User: A phenylalanine sits beside a leucine and an isoleucine on a helical face of my target, a STAS/SEC14 domain-containing protein from Winogradskyella. How does my 69-residue minibinder meet that face?

Target: MRDLLTFDFCQMEIYDNHIITTINDGEHIVVEQHKVLLDVAQTYFKNSNFFYLSNRINSYSLDPKVYYQVSKIENLVGLAIISDNNKAIGNAQIEKLFYNKPYKIFSNMKEAIEWGNDIINNT

Starting binder: MSEKLKELLELAKRLAPQDSDFKGPFAAAAIMLAETEEEFREFLKAAGLYTESEQKELIKEYREVKAEQ

Modelled complex:
């Protein structure tokens, strides 16, 4: 882990080629995540590709329009959702329709990291 | 109906009968994905999840959202 960033709505763990984000319980995510993620991408991944993992251990809501903005981050090459909760998985399936890049749902963080590394190595 | 909206409709028919909490998220997603009001109306009717009163309120919301764009 290169860094741990704490924001008022989430924590982000920064690694060499990926970010793991945990959204706080009860949050309502609209545009702020894309602005924070853009700043993080520019600070830590300015000249390299990365993938993003959402560790959905908490209950929160997200406006799918956020994914239109997240899709515009050119060096973000893939997005994974990690959950074993049926409601969280169902919401992720809806959100997938708004994202133009590789997007996949996992029940296991290790498998999600392996998937993201495969994308990086094949891009 | 566009391919993305057809995919949403298929998903709605699978998930929303199991958990009515999805009615709101599916409507919000459909407002974003529909290219025309006619397409949105087709979604609301085909989904079978919304009363006539709910459809009227959702069409009003669709118009408000699209007017802001």
């Amino acid at each position: 882990m290169r860094d741990l960033l704490t924001f008022d709505f989430c924590q982000m763990e920064i690694y060499d080629n990926h970010i793991i984000t945990t959204i706080n319980d009860g949050e309502h995510i609209v545009v702020e995540q894309h602005k924070v993620l853009l700043d993080v991408a520019q600070t830590y991944f300015k000249n390299s590709n990365f993938f993003y993992l959402s560790n959905r251990i908490n209950s929160y809501s997200l406006d799918p329009k956020v994914y239109y903005q997240v899709s515009k981050i050119e060096n973000l090459v893939g997005l994974a959702i990690i959950s074993d909760n049926n409601k969280a998985i169902g919401n992720a399936q809806i959100e997938k329709l708004f994202y133009n890049k590789p997007y996949k749902i996992f029940s296991n963080m290790k498998e999600a990291i392996e998937w993201g590394n495969d994308i990086i190595n094949n891009t | 109906m566009s391919e993305k909206l057809k995919e949403l409709l298929e998903l709605a028919k699978r998930l929303a009968p199991q958990d009515s909490d999805f009615k709101g998220p599916f409507a919000a997603a459909a407002i974003m994905l529909a290219e025309t009001e006619e397409e949105f109306r087709e979604f609301l009717k085909a989904a079978g999840l919304y009363t006539e009163s709910e459809q009227k309120e959702l069409i009003k919301e669709y118009r408000e959202v699209k007017a802001e764009q």

Reply: Every structure and binding outcome here is a computer prediction, not a measurement. That phenylalanine, target F98, lies against binder A29, M32 and L33 in helix 2, while binder F26 meets target I94. The binder's first helix runs along target G90, Q93, I94 and L97. At one end of this largely nonpolar patch, binder D19 and D21 form salt bridges with target K87.

User: What does A29D do? That alanine in the binder's second helix rests on target F98.

Reply: Predicted binding is greatly reduced, and the starting sequence remains the working design. No reliable bound arrangement emerges. The likely problem is that a carboxylate pressed against an aromatic ring gives up water without gaining a charged partner.

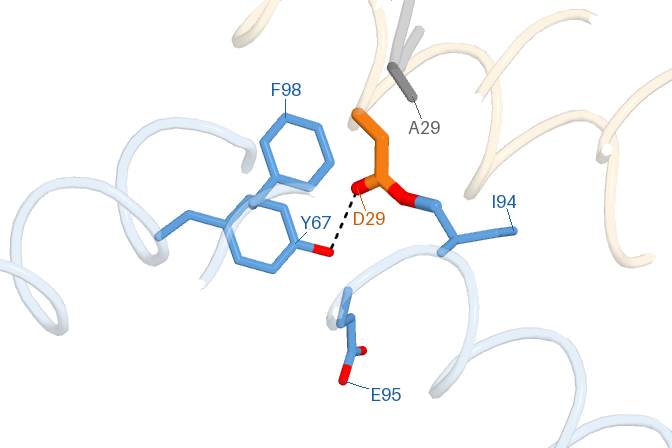
Binder edit A29D, with the old side chain in gray, the new one in orange, and target Y67, I94, E95 and F98 in blue. Here and below, any dashes link polar atoms that lie close in one sampled model; the discussion ignores those that don't recur across predictions.

User: How about P25T, where the helix 2 proline only grazes target N91 and I94?

Reply: It is expected to hurt, so proline stays. Threonine grazes the same pair, and binder D19 gains packing against target K87. These contacts don't explain the loss, though proline's rigidity may help shape this part of the helix.

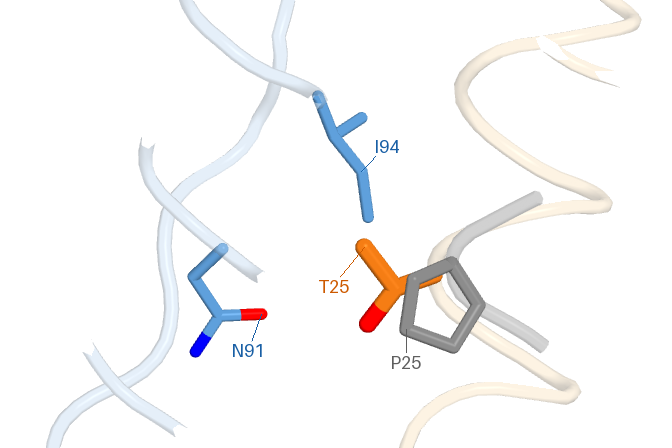
Binder edit P25T beside target N91 and I94.

User: Suppose a design combines S2K, K23Q and Q55I, in a loop, helix 2 and helix 4. None of the old residues steadily touches the target.

Reply: The combination gives a predicted loss and is dropped. The new residues make no steady contact either, while binder L33 loses its packing on target L97. An indirect effect is possible, but it can't be traced to one edit.

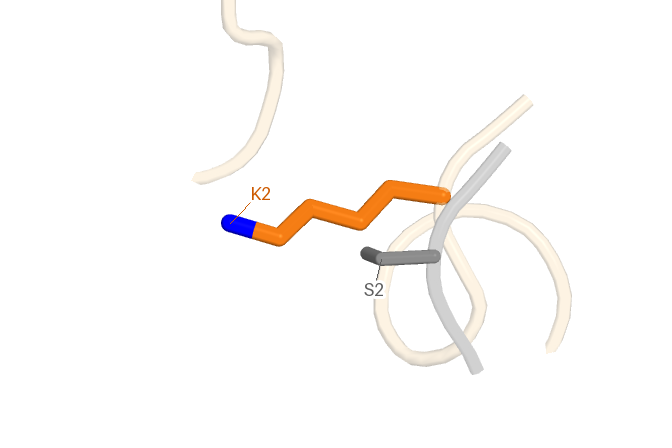
Binder edit S2K, with no target residue close enough to draw.

User: And A28Y? This helix 2 alanine also has no lasting contact with the target.

Reply: Predicted binding is improved, and A28Y enters the working design. The tyrosine hydrogen-bonds to target D63 and K65 and lies against D63 and P64. It probably suits this polar edge because it reaches farther than alanine, offering both a ring for packing and a hydroxyl for hydrogen bonds.

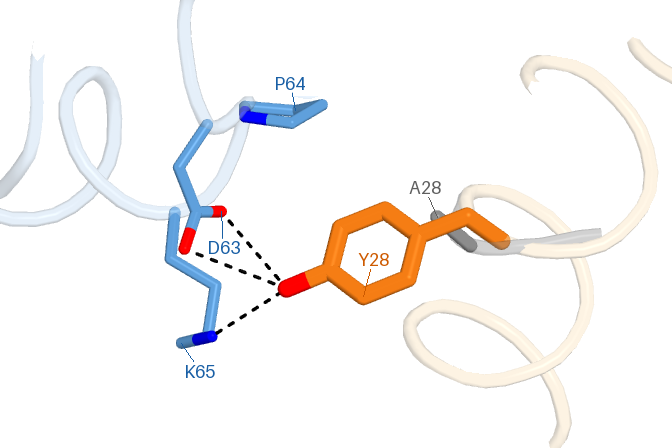
Binder edit A28Y with target D63, P64 and K65.

User: What about L11V, A29W and L33F together? L11 in helix 1 touches target Q93, A29 touches target F98, and L33 meets both L97 and F98.

Reply: They bring a large predicted loss, so none is kept. The binder has no convincing placement on the target. Two bulky rings may crowd target F98, or the shorter valine may leave a gap, but this design doesn't separate those possibilities.

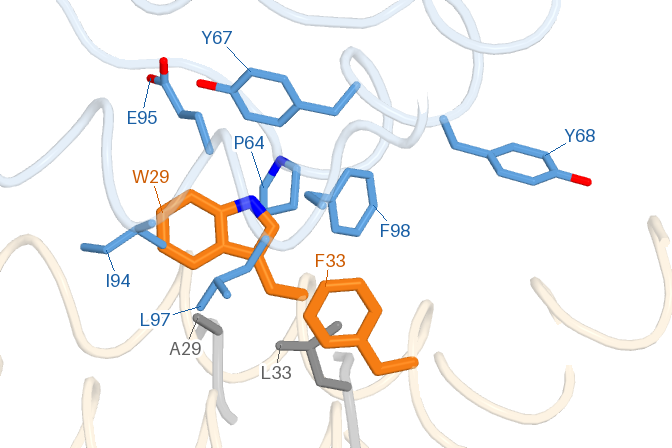
Binder edits A29W and L33F among target residues including Y68, I94, L97 and F98.

User: Take L8F, L15Y and Y28H. The helix 1 leucines contact target L97 and G90 respectively, and Y28 has its bonds to target D63 and K65.

Reply: This set is expected to hurt badly, and the working design stays as it is. There is no dependable complex to inspect. Larger rings could disturb the fit of helix 1, particularly against a glycine, and histidine may fall short of tyrosine's partners.

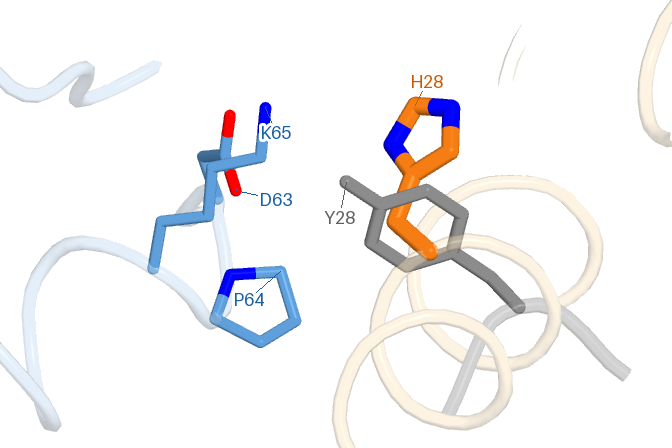
Binder edit Y28H near target D63, P64 and K65.

User: What happens with D19W, at the loop aspartate that pairs with target K87?

Reply: Predicted binding is sharply reduced, so D19 is retained. Tryptophan only brushes target N86 and K87. Elsewhere, binder Y28 loses its hydrogen bond and packing with target D63, and binder L33 leaves target L97. Removing the charge pair plausibly unsettles the binder well beyond this loop.

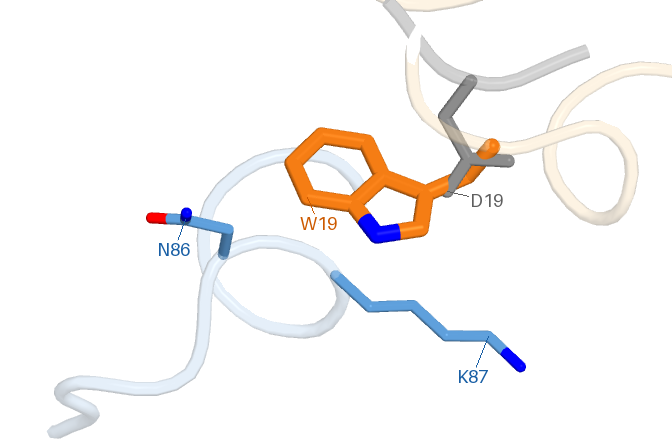
Binder edit D19W next to target N86 and K87.

User: How do R14K, F22Y and G24A fare? R14 in helix 1 skims target Q93. In helix 2, F22 lies against target K87, G90 and N91, while G24 has no steady partner.

Reply: The predicted loss is large, and all three are discarded. No trustworthy binding position is found. The added hydroxyl may fit poorly where phenylalanine lies against the target helix, although either of the other edits could contribute.

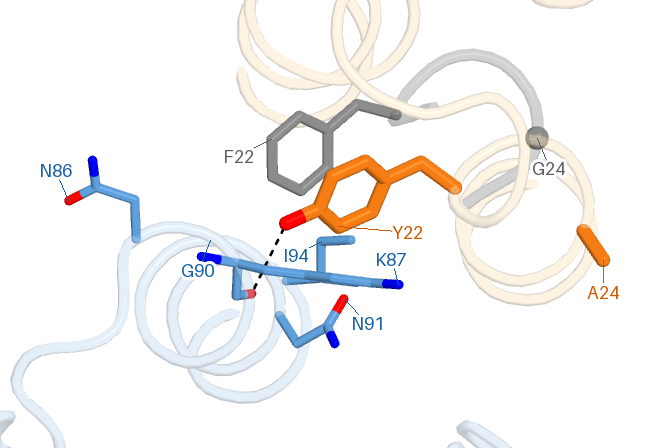
Binder edits F22Y and G24A with target N86, K87, G90, N91 and I94.

User: What of M32L? The methionine in helix 2 contacts target K65 and F98.

Reply: It is expected to help greatly, and L32 joins Y28 in the working design. Leucine touches the same two residues, and binder L33 loses contact with target L97, so the contacts alone don't explain the gain. Perhaps the branched, less flexible leucine fills the space with less freedom to lose on binding.

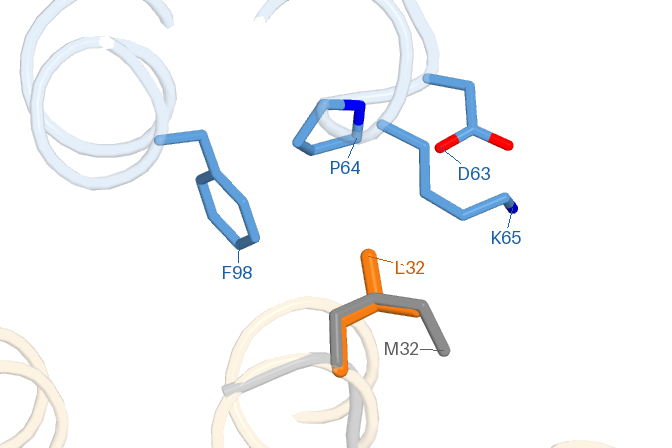
Binder edit M32L beside target D63, P64, K65 and F98.

User: Consider K4M, L11R and L33I. K4 in helix 1 hydrogen-bonds to the backbone of target L97, L11 rests on target Q93 and I94, and L33 meets target F98.

Reply: Predicted binding is much reduced, and the edits are left behind. The complex is too uncertain to read contacts from. Arginine is a reasonable suspect, since it puts a charge beside nonpolar target I94, but its effect isn't isolated.

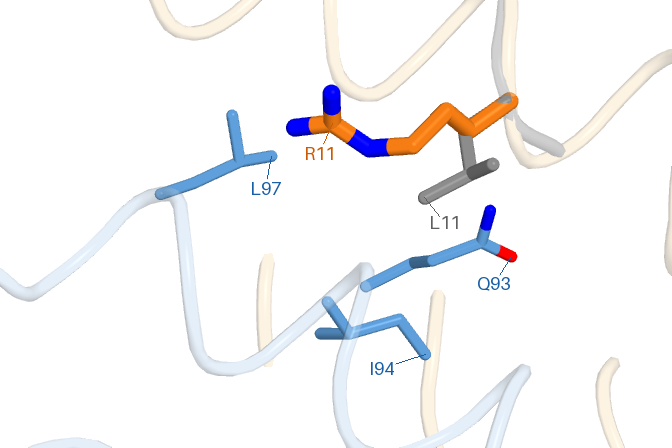
Binder edit L11R, laid onto the earlier design's pose, with target Q93, I94 and L97.

User: And P17G, F26V and Y28M? P17 in helix 1 has no regular target contact, F26 leans on target I94, and Y28 engages target D63, P64 and K65.

Reply: Together they are expected to hurt and aren't carried forward. Valine scarcely reaches target I94, and methionine holds none of tyrosine's contacts. Binder L15 picks up target I94, apparently too little to offset the losses along helix 2.

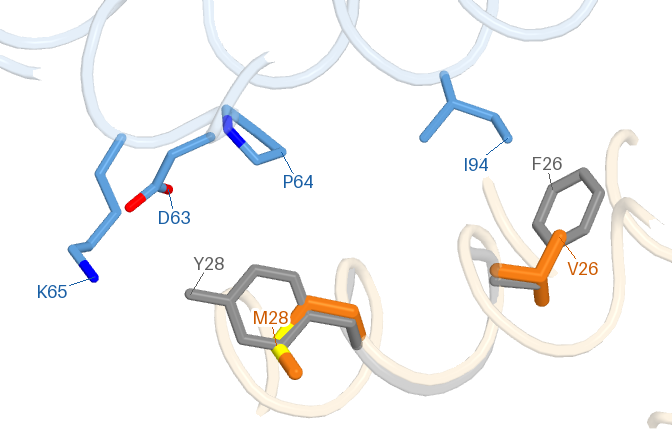
Binder edits Y28M and F26V with target D63, P64, K65 and I94.

User: Does E52D matter? The glutamate is in helix 4, without a steady target contact.

Reply: Predicted binding is essentially unchanged, and the working design keeps E52. Aspartate finds no partner either, as seems reasonable for a swap that preserves charge away from the interface.

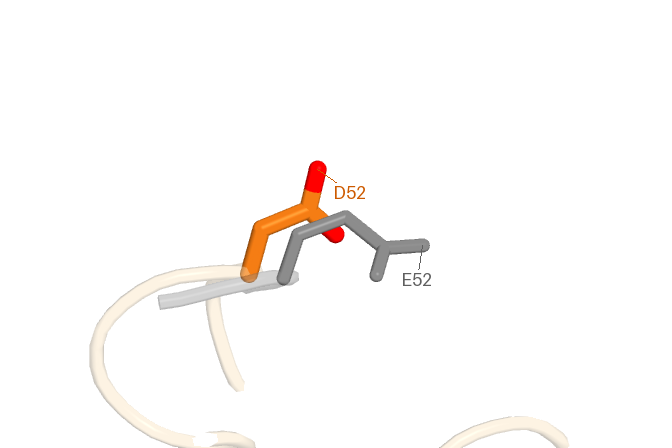
Binder edit E52D, with no target residue near enough to show.

User: What comes of K4A, D21E and P25Q? K4 bonds to the backbone of target L97, D21 in helix 2 pairs with target K87, and P25 lightly touches target N91 and I94.

Reply: A large predicted loss rules this design out. Alanine loses the backbone bond and hardly reaches target L97. Glutamate keeps the salt bridge and also packs against target K87, while glutamine hydrogen-bonds to target N91. Binder L33 regains target L97, but binder L11 loses target I94. Replacing the proline may be part of the cost, as P25T suggests, and the added contacts evidently don't ensure a better fit.

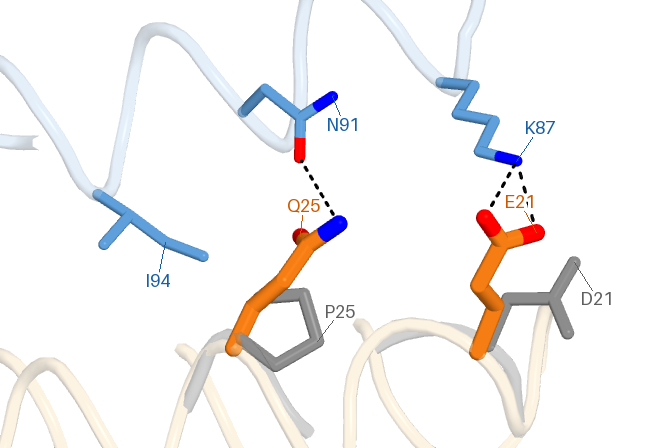
Binder edits P25Q and D21E near target K87, N91 and I94.

User: How does L33M do alone, given that the leucine sits against target F98?

Reply: It leaves predicted binding about the same, so L33 stays. Methionine reaches target L97 as well as F98. This position seems to tolerate a flexible nonpolar chain, with no evident reward for the extra contact.

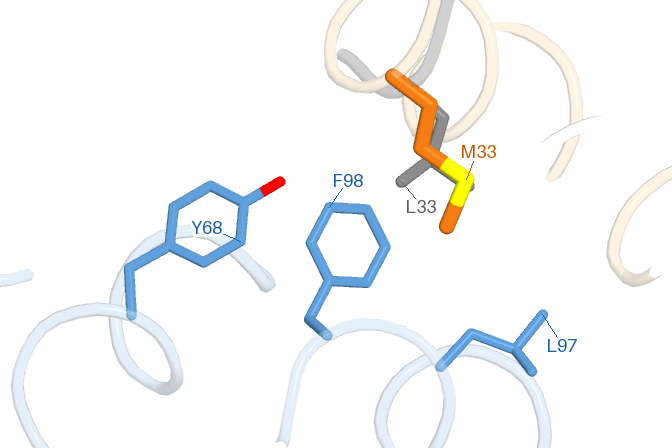
Binder edit L33M with target Y68, L97 and F98.

User: What if a design has P17A, F26I and L49V? F26 contacts target I94, while P17 and the loop residue L49 have no steady partners on the target.

Reply: There is a predicted gain, and all three pass into the working design. Isoleucine keeps the contact with target I94, which binder L15 now touches too, while A17 and V49 stay off the interface. Better nonpolar packing around I94 is plausible, but no single edit can take the credit. The same L15 contact also appears in the discarded design containing F26V.

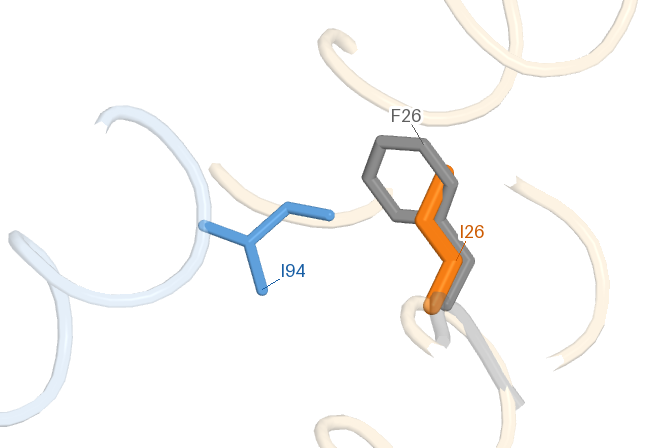
Binder edit F26I beside target I94.

User: How about R14K and F22Y with I26F? R14 grazes target Q93, F22 covers target K87, G90 and N91, and I26 meets target I94.

Reply: These are expected to hurt considerably and are set aside. Lysine has no steady contact. Tyrosine hydrogen-bonds to the backbone of target N86 and K87 and rests on K87 and G90, but no longer on N91. Phenylalanine still meets target I94, though binder L15 lets go of it. Both designs containing F22Y fare very poorly, which casts suspicion on the hydroxyl, but both also carry R14K.

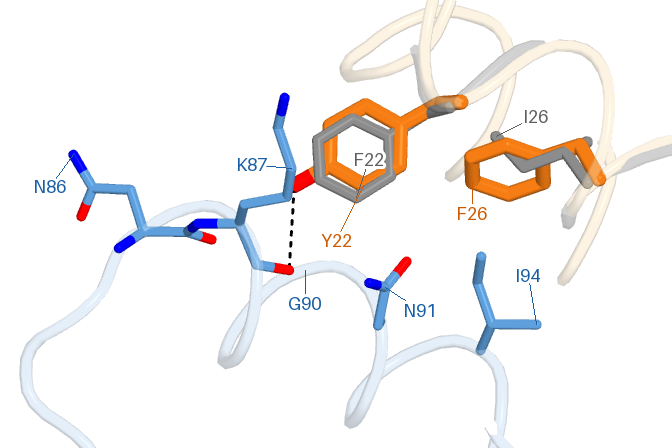
Binder edits F22Y and I26F with target N86, K87, G90, N91 and I94.

User: And F22I by itself, replacing the ring that lies over target K87, G90 and N91?

Reply: Predicted binding is reduced, so F22 remains. Isoleucine packs against target N91 and I94 instead. Binder L8 gains target I94 as binder L15 loses it, and the salt bridge from binder D19 to target K87 disappears. The flat ring probably covers the glycine and helps position the lysine in a way isoleucine cannot.

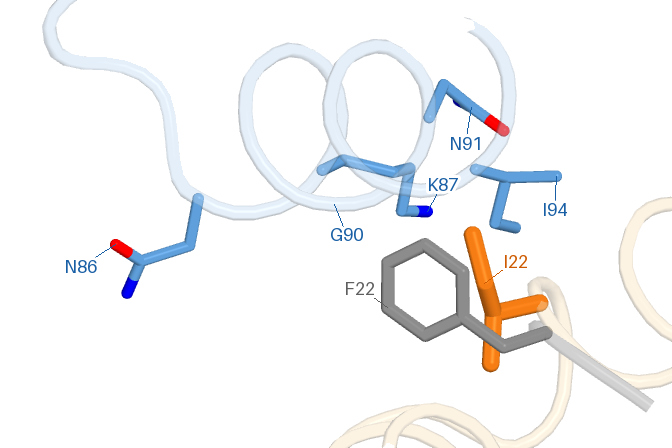
Binder edit F22I among target N86, K87, G90, N91 and I94.

User: What does K4I do, at the lysine that bonds to the backbone of target L97?

Reply: No clear change in binding is predicted, and K4 is kept. Isoleucine packs against target L97, so a nonpolar contact may roughly make up for the lost hydrogen bond.

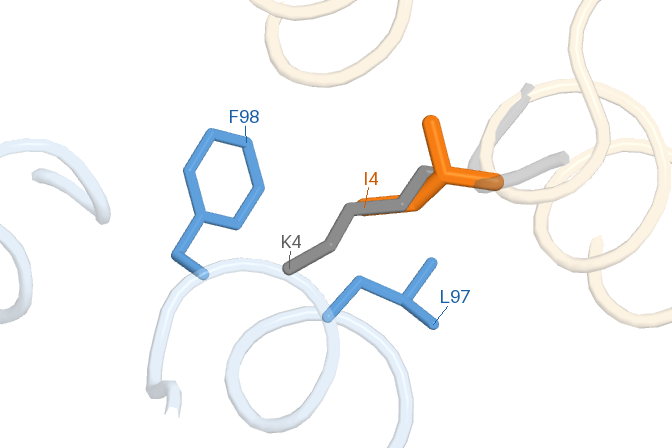
Binder edit K4I near target L97 and F98.

User: Which design is best overall?

Reply: It is the working design carrying A28Y, M32L, P17A, F26I and L49V. Its interface is modelled with confidence, and its predicted binding is greatly improved over the start.

Final binder: MSEKLKELLELAKRLAAQDSDFKGPIAYAAILLAETEEEFREFLKAAGVYTESEQKELIKEYREVKAEQ

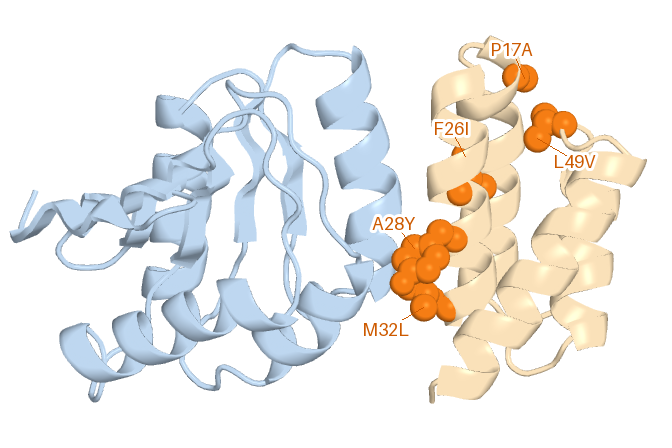
The whole final complex, with the target in pale blue, the binder in pale orange, and side chains that differ from the start as orange spheres.

User: So what does this target want from a binder?

Reply: The predictions favor a closely fitted nonpolar center with polar partners at both ends. Around target F98, that means a small alanine at binder position 29, leucine at 32, and leucine or methionine at 33. Binder L8, L11, L15 and I26 cover the stretch from target G90 to L97, though their individual contributions aren't isolated.

At one end, the predictions favor binder F22 over target G90, with the acidic D19 and D21 pairing with target K87. At the other, they favor tyrosine at binder position 28, reaching target D63 and K65. Proline is preferred at binder position 25, while position 4 accepts either lysine or isoleucine.

They argue against an acid at binder position 29, tryptophan in place of the salt bridge at 19, and isoleucine at 22. With less certainty, because these edits come in combinations, they also discourage bulky rings at 29 and 33, arginine at 11 and tyrosine at 22.